A phenylalanine, set between a proline and a glycine in a loop, offered an aromatic surface to a 64-residue minibinder. It belonged to the target, a Knr4/Smi1-like domain-containing protein from Faecalibacterium prausnitzii. All structures and changes in binding described here came from computation, not experiment.

Target sequence: MQIRRATMNNTWNYKEDLQDPEAFEKIEKQYDIKIPEKLKDFVAEHNGASPSECVFDSEGGEHLFGAVLSFDSGETCKTTIYQAMDTVQNKSVIPFAEDPFGNYICLSMENGKILFWSHETDEMTVAGDELESFLKGLHPIK

Starting binder: MKKTLELKGKNKDRILEYEEISEGEYLIQFKTKDGKIVMSILVESEEELESIIKIAQRKYIKIQ

Modelled complex:
Amino acid sequence: MQIRRATMNNTWNYKEDLQDPEAFEKIEKQYDIKIPEKLKDFVAEHNGASPSECVFDSEGGEHLFGAVLSFDSGETCKTTIYQAMDTVQNKSVIPFAEDPFGNYICLSMENGKILFWSHETDEMTVAGDELESFLKGLHPIK
Amino acid sequence: MKKTLELKGKNKDRILEYEEISEGEYLIQFKTKDGKIVMSILVESEEELESIIKIAQRKYIKIQ
């Protein structure tokens, strides 16, 4: 319910519905993590999707929300959480989306904050206090 | 007419292509070096286009 309210004023395009009913369980087992239910709810509705209002801010400046990563286990043309987990290699965070430049948007399992990870610097900056407020904060480019 | 901006980074490069597809509408595409489209954005003003270009350029440190 609350994730739906956080996303309903945006348009989400190019979704790839999850095909594997065990998609989340496979990720949790492979990486020894527990994906929060709010993140599972969001991904179940928006796997691989891109928001029309795509700008967000962090301590490091303005950024673009490119697309939700694919959490599915099958083949896809989209960047997968498996690729992102293997790149970031930080057990305290779950990357769930990417920008167009190969950086990731992550959920901190320690405090629930949304973090922006830069592949150029390997640094994380805070982009939101929690998932719902981050999604509500996505805004147009203007 | 398509215009191209190369975004050269320390770890990854990107190509930003953009084209006015109708009056005041621009299609922006971010591509990998080998041509794979990783994101497309449609904007309805030159101001929005310039904002995207500035955001993109700020992600990259100029290589010496």

That phenylalanine was the target's Phe101. Below, substituted residues are the binder's, and the partners they touch are the target's. Each variant was made from, and compared with, the best design so far.

The first variant combined M39Q and I55L. Strand residue Met39 had rested on Gly66 and Pro100, and helix residue Ile55 on Glu62 and Leu64. Predicted binding was essentially unchanged, and the starting design stayed. Both replacements kept those partners, and Gln39 added a hydrogen bond to the Phe65 backbone.

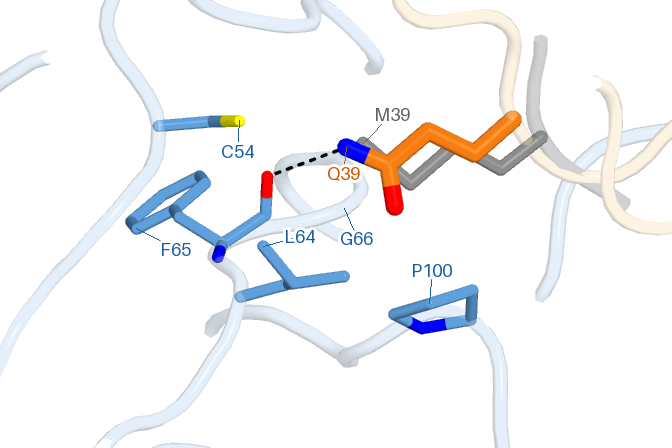
M39Q near Phe65, Gly66 and Pro100, with the old side chain gray, the new one orange and target residues blue. Only one of the repeated predictions is pictured each time, with dashes for its possible hydrogen bonds; the text follows the consensus of the predictions, so the two can differ.

R14W and I52W came next. Arg14, on a strand, had hydrogen-bonded to the Pro100 backbone and lain against Phe101, while helix residue Ile52 touched Leu64 and Ile141. The result was a large predicted loss. The binder could not be placed reliably, perhaps because the bulky rings did not fit.

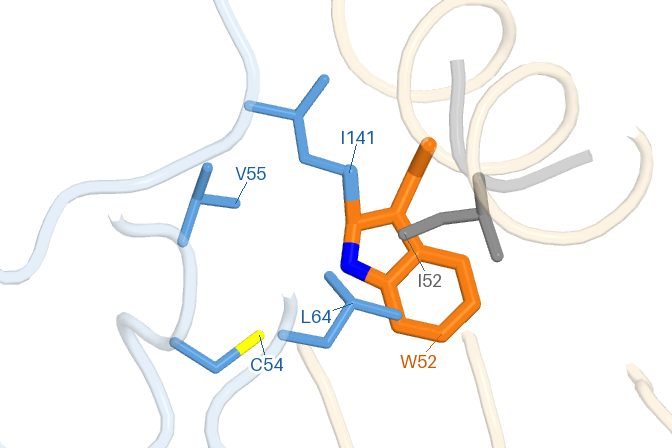
I52W with the target's Leu64 and Ile141.

F30D replaced a strand residue that met Leu64, Pro100 and Phe101, while I52M changed the neighbor of Leu64 and Ile141. This variant was predicted to bind far more weakly. No dependable binding mode emerged, possibly because burying a carboxylate against nonpolar groups is costly.

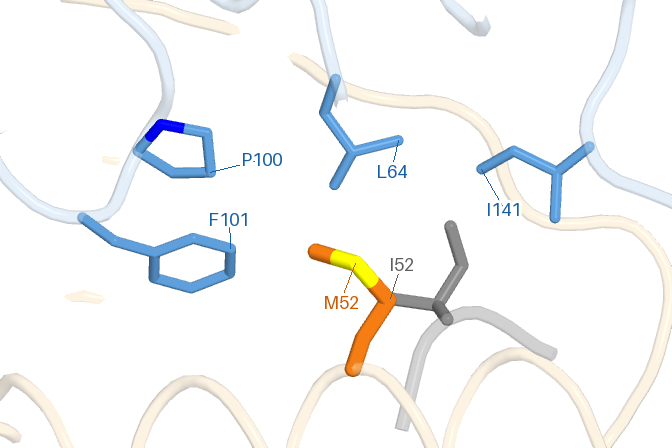
I52M with the target's Leu64, Pro100, Phe101 and Ile141.

F30R changed the same phenylalanine, alongside I41F at a strand position that only grazed Leu64 and Ile141. The pair was predicted to weaken binding. Placement was again uncertain, consistent with a charge being unwelcome at position 30, though the added ring could also have mattered.

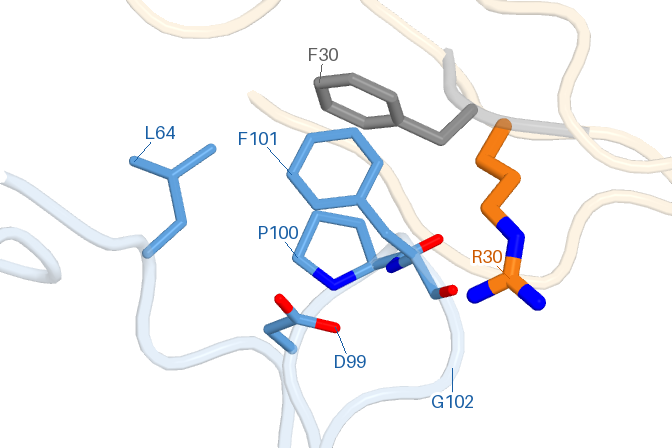
F30R, laid onto the earlier design's pose, near Leu64, Pro100 and Phe101.

E48Q and K59N both lay in the helix. Glu48 had touched Ile141, while Lys59 had contacted His63 and Phe101 and hydrogen-bonded to His63 and the Glu62 backbone. A predicted gain made this the best design so far. Gln48 added a hydrogen bond to the Ile141 backbone, and Asn59 stayed against Phe101 while trading the old bonds for one to Asn103. Amides can both donate and accept hydrogen bonds, which may have suited either site.

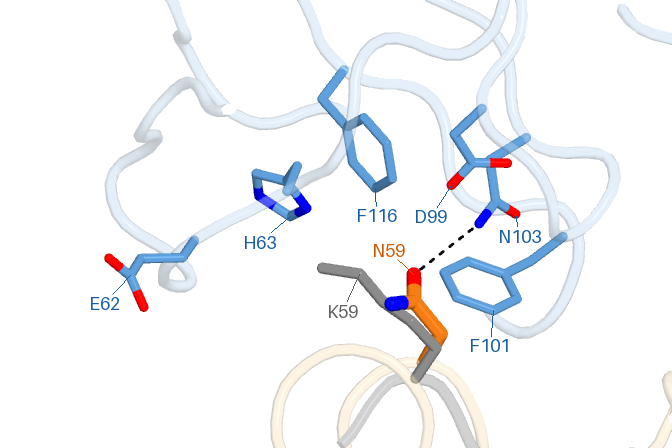
K59N among the target's Glu62, His63, Phe101 and Asn103.

F30I altered the contact with Leu64, Pro100 and Phe101, and S51K replaced a helix serine that scarcely reached Ile141 and Lys142. The variant was predicted to bind more tightly, and both substitutions were carried forward. Ile30 retained Pro100 and Phe101, while Lys51 formed a salt bridge with Glu62 and a hydrogen bond to the Lys142 backbone. The binder's Arg58 also bonded to the Glu62 backbone. These polar links may have helped, although neither substitution was tested alone.

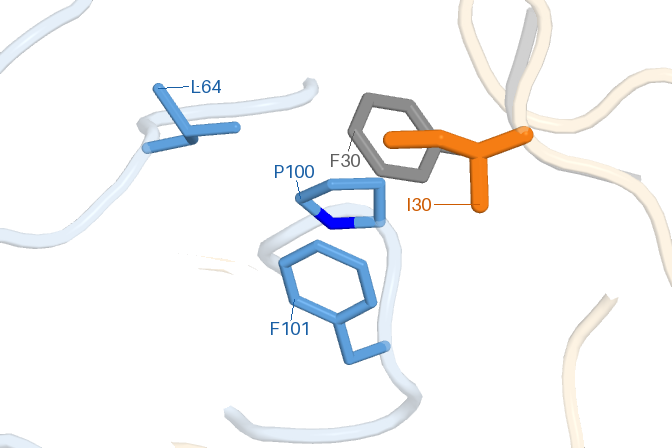
F30I beside the target's Leu64, Pro100 and Phe101.

G9H added a side chain to a loop glycine that brushed Glu120, and N59Y replaced the partner of Phe101 and Asn103. A large predicted loss followed. His9 bonded to His119 and Glu120, and Tyr59 to His63, but the Asn103 bond vanished. The binder's Lys10 and Asn11 also lost backbone bonds to Glu120, suggesting a disturbed loop.

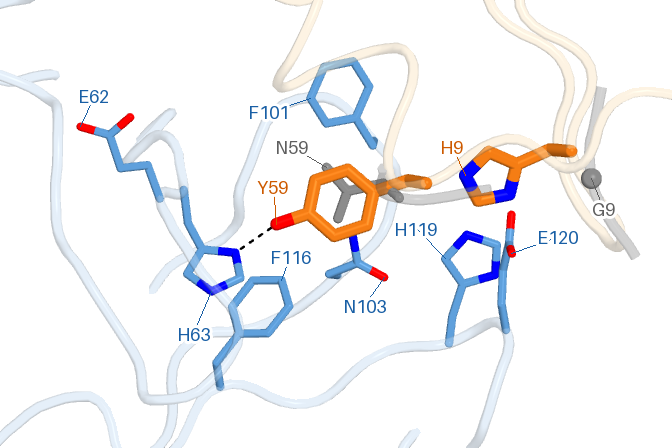
N59Y and G9H with the target's His63, Phe101, Asn103, His119 and Glu120.

I55L, at the contact with Glu62 and Leu64, was then paired with Y60H, at a loop position against Phe101. The combination was predicted to weaken binding. Leu55 additionally reached His63 and Phe101, and His60 still met Phe101. Since I55L had been tolerated earlier, the smaller, more polar histidine ring was the likelier cause.

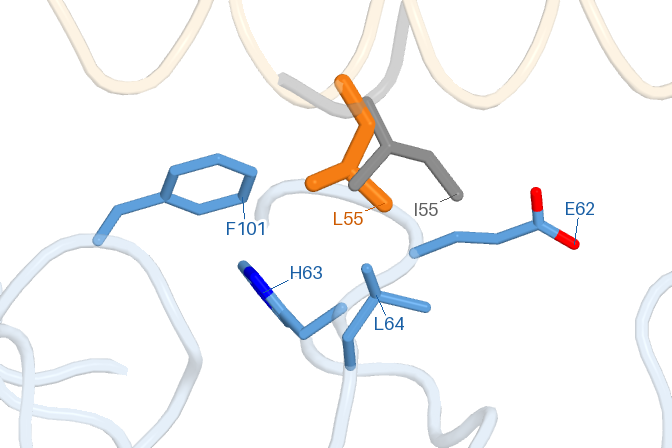
I55L with the target's Glu62, His63, Leu64 and Phe101.

G9L and R14L replaced the glycine near Glu120 and the arginine that engaged Pro100 and Phe101. Predicted binding fell sharply. Both leucines touched Phe101, but the Pro100 hydrogen bond was gone, as were the bonds from the binder's Asn11 to His119 and Glu120. Extra nonpolar contact apparently could not compensate.

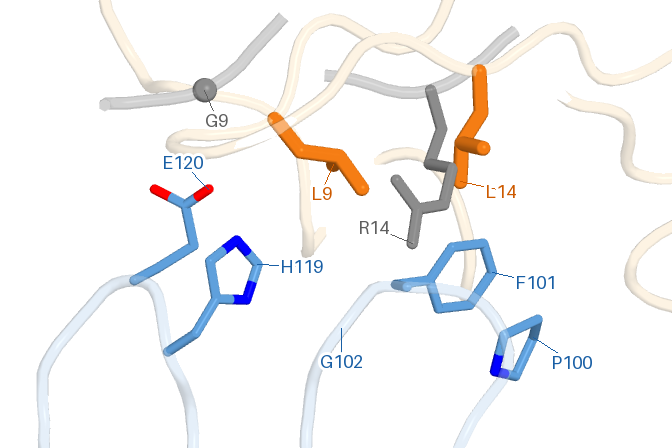
R14L and G9L near the target's Pro100, Phe101, His119 and Glu120.

Q48M removed the amide bonded to the Ile141 backbone, and A56Y enlarged a helix alanine facing Phe101. This variant was predicted to bind much more weakly. The binder sat differently, with Met48 touching Ile141 without a hydrogen bond and Tyr56 reaching Pro100 as well as Phe101. The tyrosine may have been too large for the original arrangement.

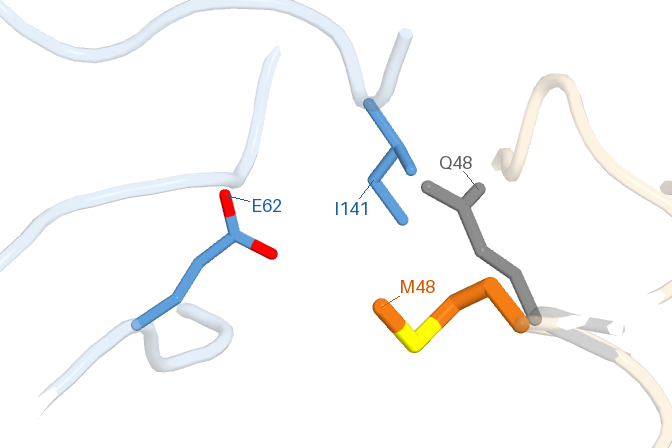
Q48M near Glu62 and Ile141, with the old binder laid onto the new pose.

K12V and Y60F changed loop residues. Lys12 had touched Gly102 and His119 and bonded through its backbone to Glu120, while Tyr60 lay against Phe101. The pair was predicted to strengthen binding and became the best design so far. Val12 retained only His119, and Phe60 kept Phe101. The contacts did not explain the gain, though dropping the hydroxyl may have suited a nonpolar setting.

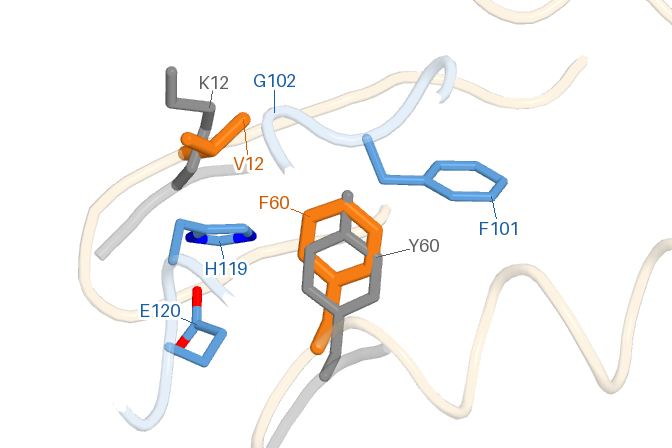
K12V and Y60F with the target's Phe101, Gly102, His119 and Glu120.

V38K and M39Q altered adjacent strand residues that both rested on Pro100, with Met39 now also touching Cys54. Predicted binding held about level, so neither was kept. Lys38 formed a salt bridge with Glu98 and a hydrogen bond to Thr79, and Gln39 bonded to the Phe65 backbone. The cost of shedding water may have offset these bonds.

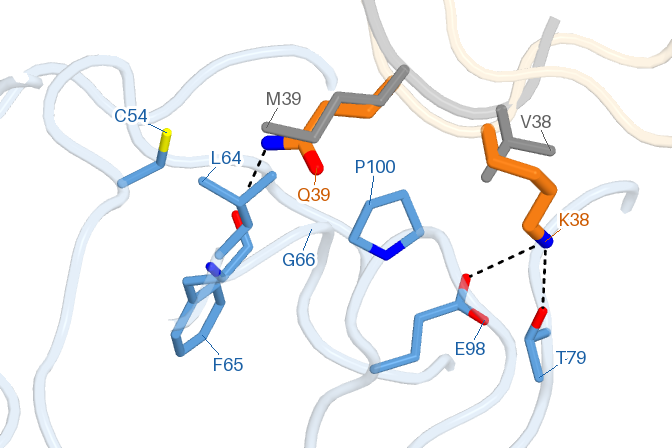
M39Q and V38K near the target's Phe65, Thr79, Glu98 and Pro100.

M39Q, at the Cys54 and Pro100 contact, was next joined by R58E, replacing the helix arginine bonded to the Glu62 backbone. The outcome was a predicted loss. Gln39 touched only Pro100, and Glu58 found no lasting partner. Given the earlier tolerance of M39Q, placing a negative charge near Glu62 was the more plausible problem.

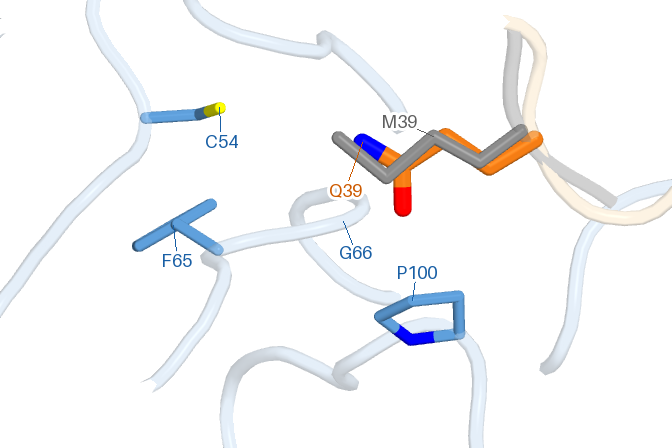
M39Q with the target's Cys54, Phe65, Gly66 and Pro100.

I52V and A56G trimmed the helix side chains touching Ile141 and Phe101, respectively. There was no appreciable change in predicted binding, and the best design so far stood. Val52 still met Ile141. Gly56 hardly reached Phe101, but the binder's Leu7 now touched that ring, perhaps compensating.

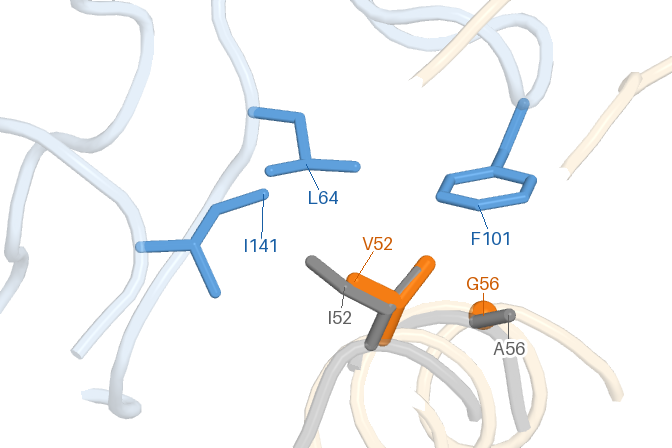
I52V and A56G beside the target's Leu64, Phe101 and Ile141.

V12D put an acid at the His119 contact, and A56V enlarged the alanine against Phe101. Together they were predicted to weaken binding greatly. Both kept their partners, and Asp12 made a backbone bond to Glu120, but the binder's Lys36, Gln48 and Arg58 lost bonds to the target backbone. Crowding by valine or repulsion between Asp12 and Glu120 could have been responsible.

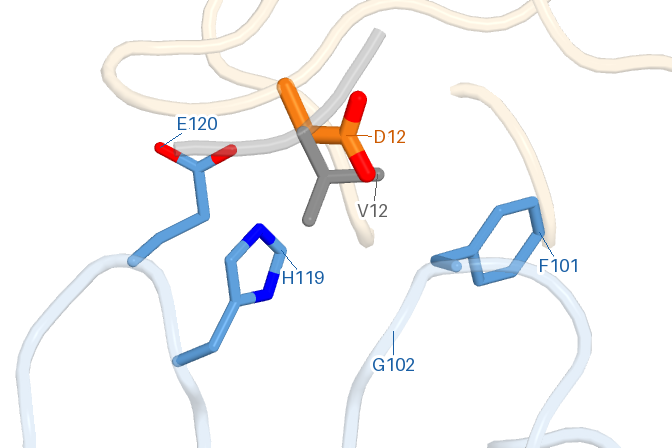
V12D near the target's Phe101, Gly102, His119 and Glu120.

N11S shortened a loop residue bonded to the His119 backbone, while M39R replaced the neighbor of Cys54 and Pro100. The variant was predicted to bind more weakly. Arg39 bonded to the backbones of Pro51, Phe65 and Gly66, but Ser11 only skimmed His119. The lost loop bond, or the cost of burying arginine, may have outweighed the additions.

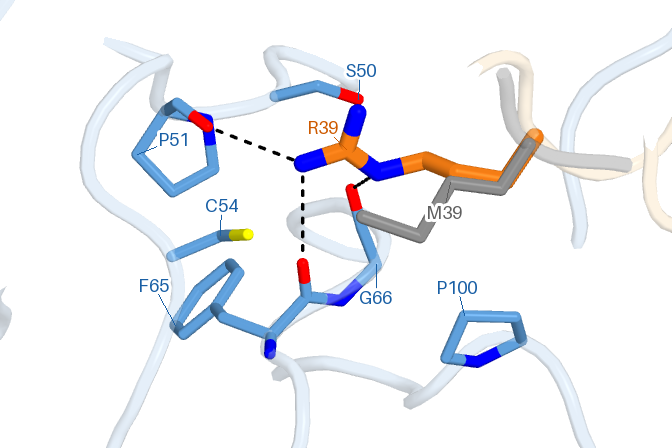
M39R among the target's Pro51, Cys54, Phe65, Gly66 and Pro100.

R14D changed the arginine engaging Pro100 and Phe101, and V38A shortened the valine on Pro100. The predicted loss was large. Ala38 retained its contact, whereas Asp14 fell almost out of reach, probably being too short and unable to donate the arginine's hydrogen bond.

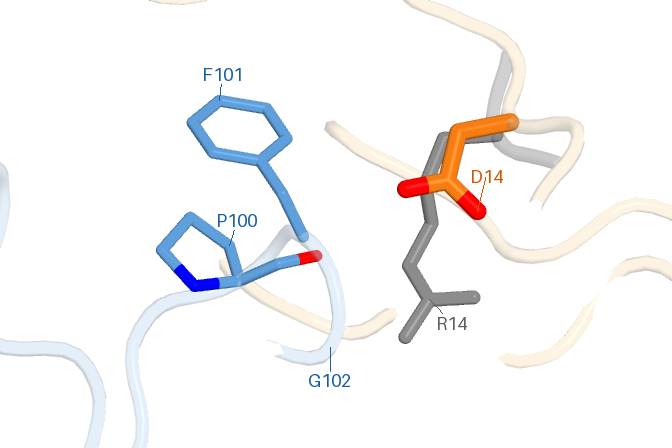
R14D beside the target's Pro100, Phe101 and Gly102.

V12R replaced the valine against His119, and R14H again changed the partner of Pro100 and Phe101. Binding was predicted to be far weaker. Yet His14 preserved both interactions, and Arg12 touched Gly102 and hydrogen-bonded to His119, so the contacts offered no clear explanation.

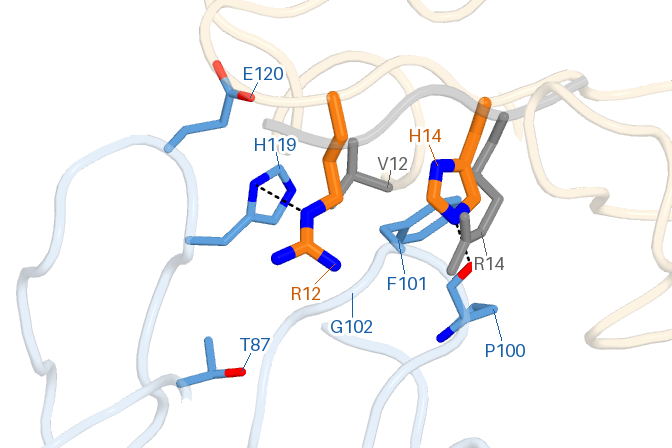
V12R and R14H with the target's Pro100, Phe101, Gly102, His119 and Glu120.

The best design overall carried K12V, F30I, E48Q, S51K, K59N and Y60F. It had a confidently modelled interface and was predicted to bind far more tightly than the start.

Final binder: MKKTLELKGKNVDRILEYEEISEGEYLIQIKTKDGKIVMSILVESEEQLEKIIKIAQRNFIKIQ

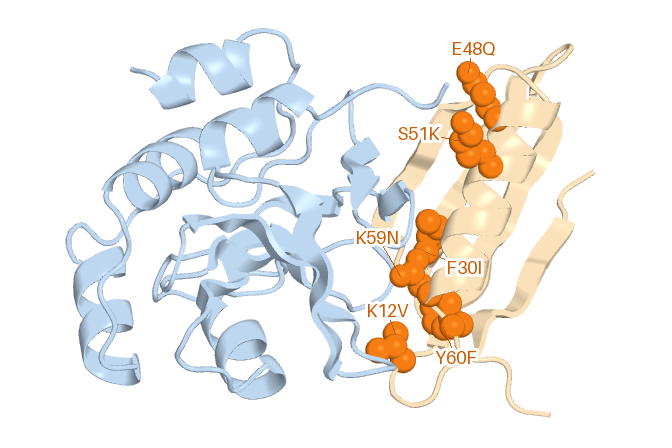
The final complex, with the target pale blue, the binder pale orange and side chains differing from the start as orange spheres.

For this target, the predictions favored nonpolar cover for Pro100 and Phe101, supplied by the binder's Ile30, Val38, Met39, Ala56 and Phe60, with medium-sized aliphatic residues at 52 and 55 facing Ile141 and Leu64. Around that center they favored hydrogen-bonding side chains: Arg14 to the Pro100 backbone, Asn11 to the His119 backbone, Gln48 to the Ile141 backbone and Asn59 to Asn103. The target's Glu62 was matched by the positive Lys51 and Arg58, and His119 by Val12.

Because substitutions came in pairs, individual effects remained inferences. With that caveat, the predictions argued against replacing the binder's Arg14 or Gly9, putting a charge at 30, adding bulk at 52 or 56, or introducing acids at 12 or 58. Extra polar bonds from positions 38 and 39 brought no predicted benefit, and keeping the established contacts generally appeared more valuable than adding new ones.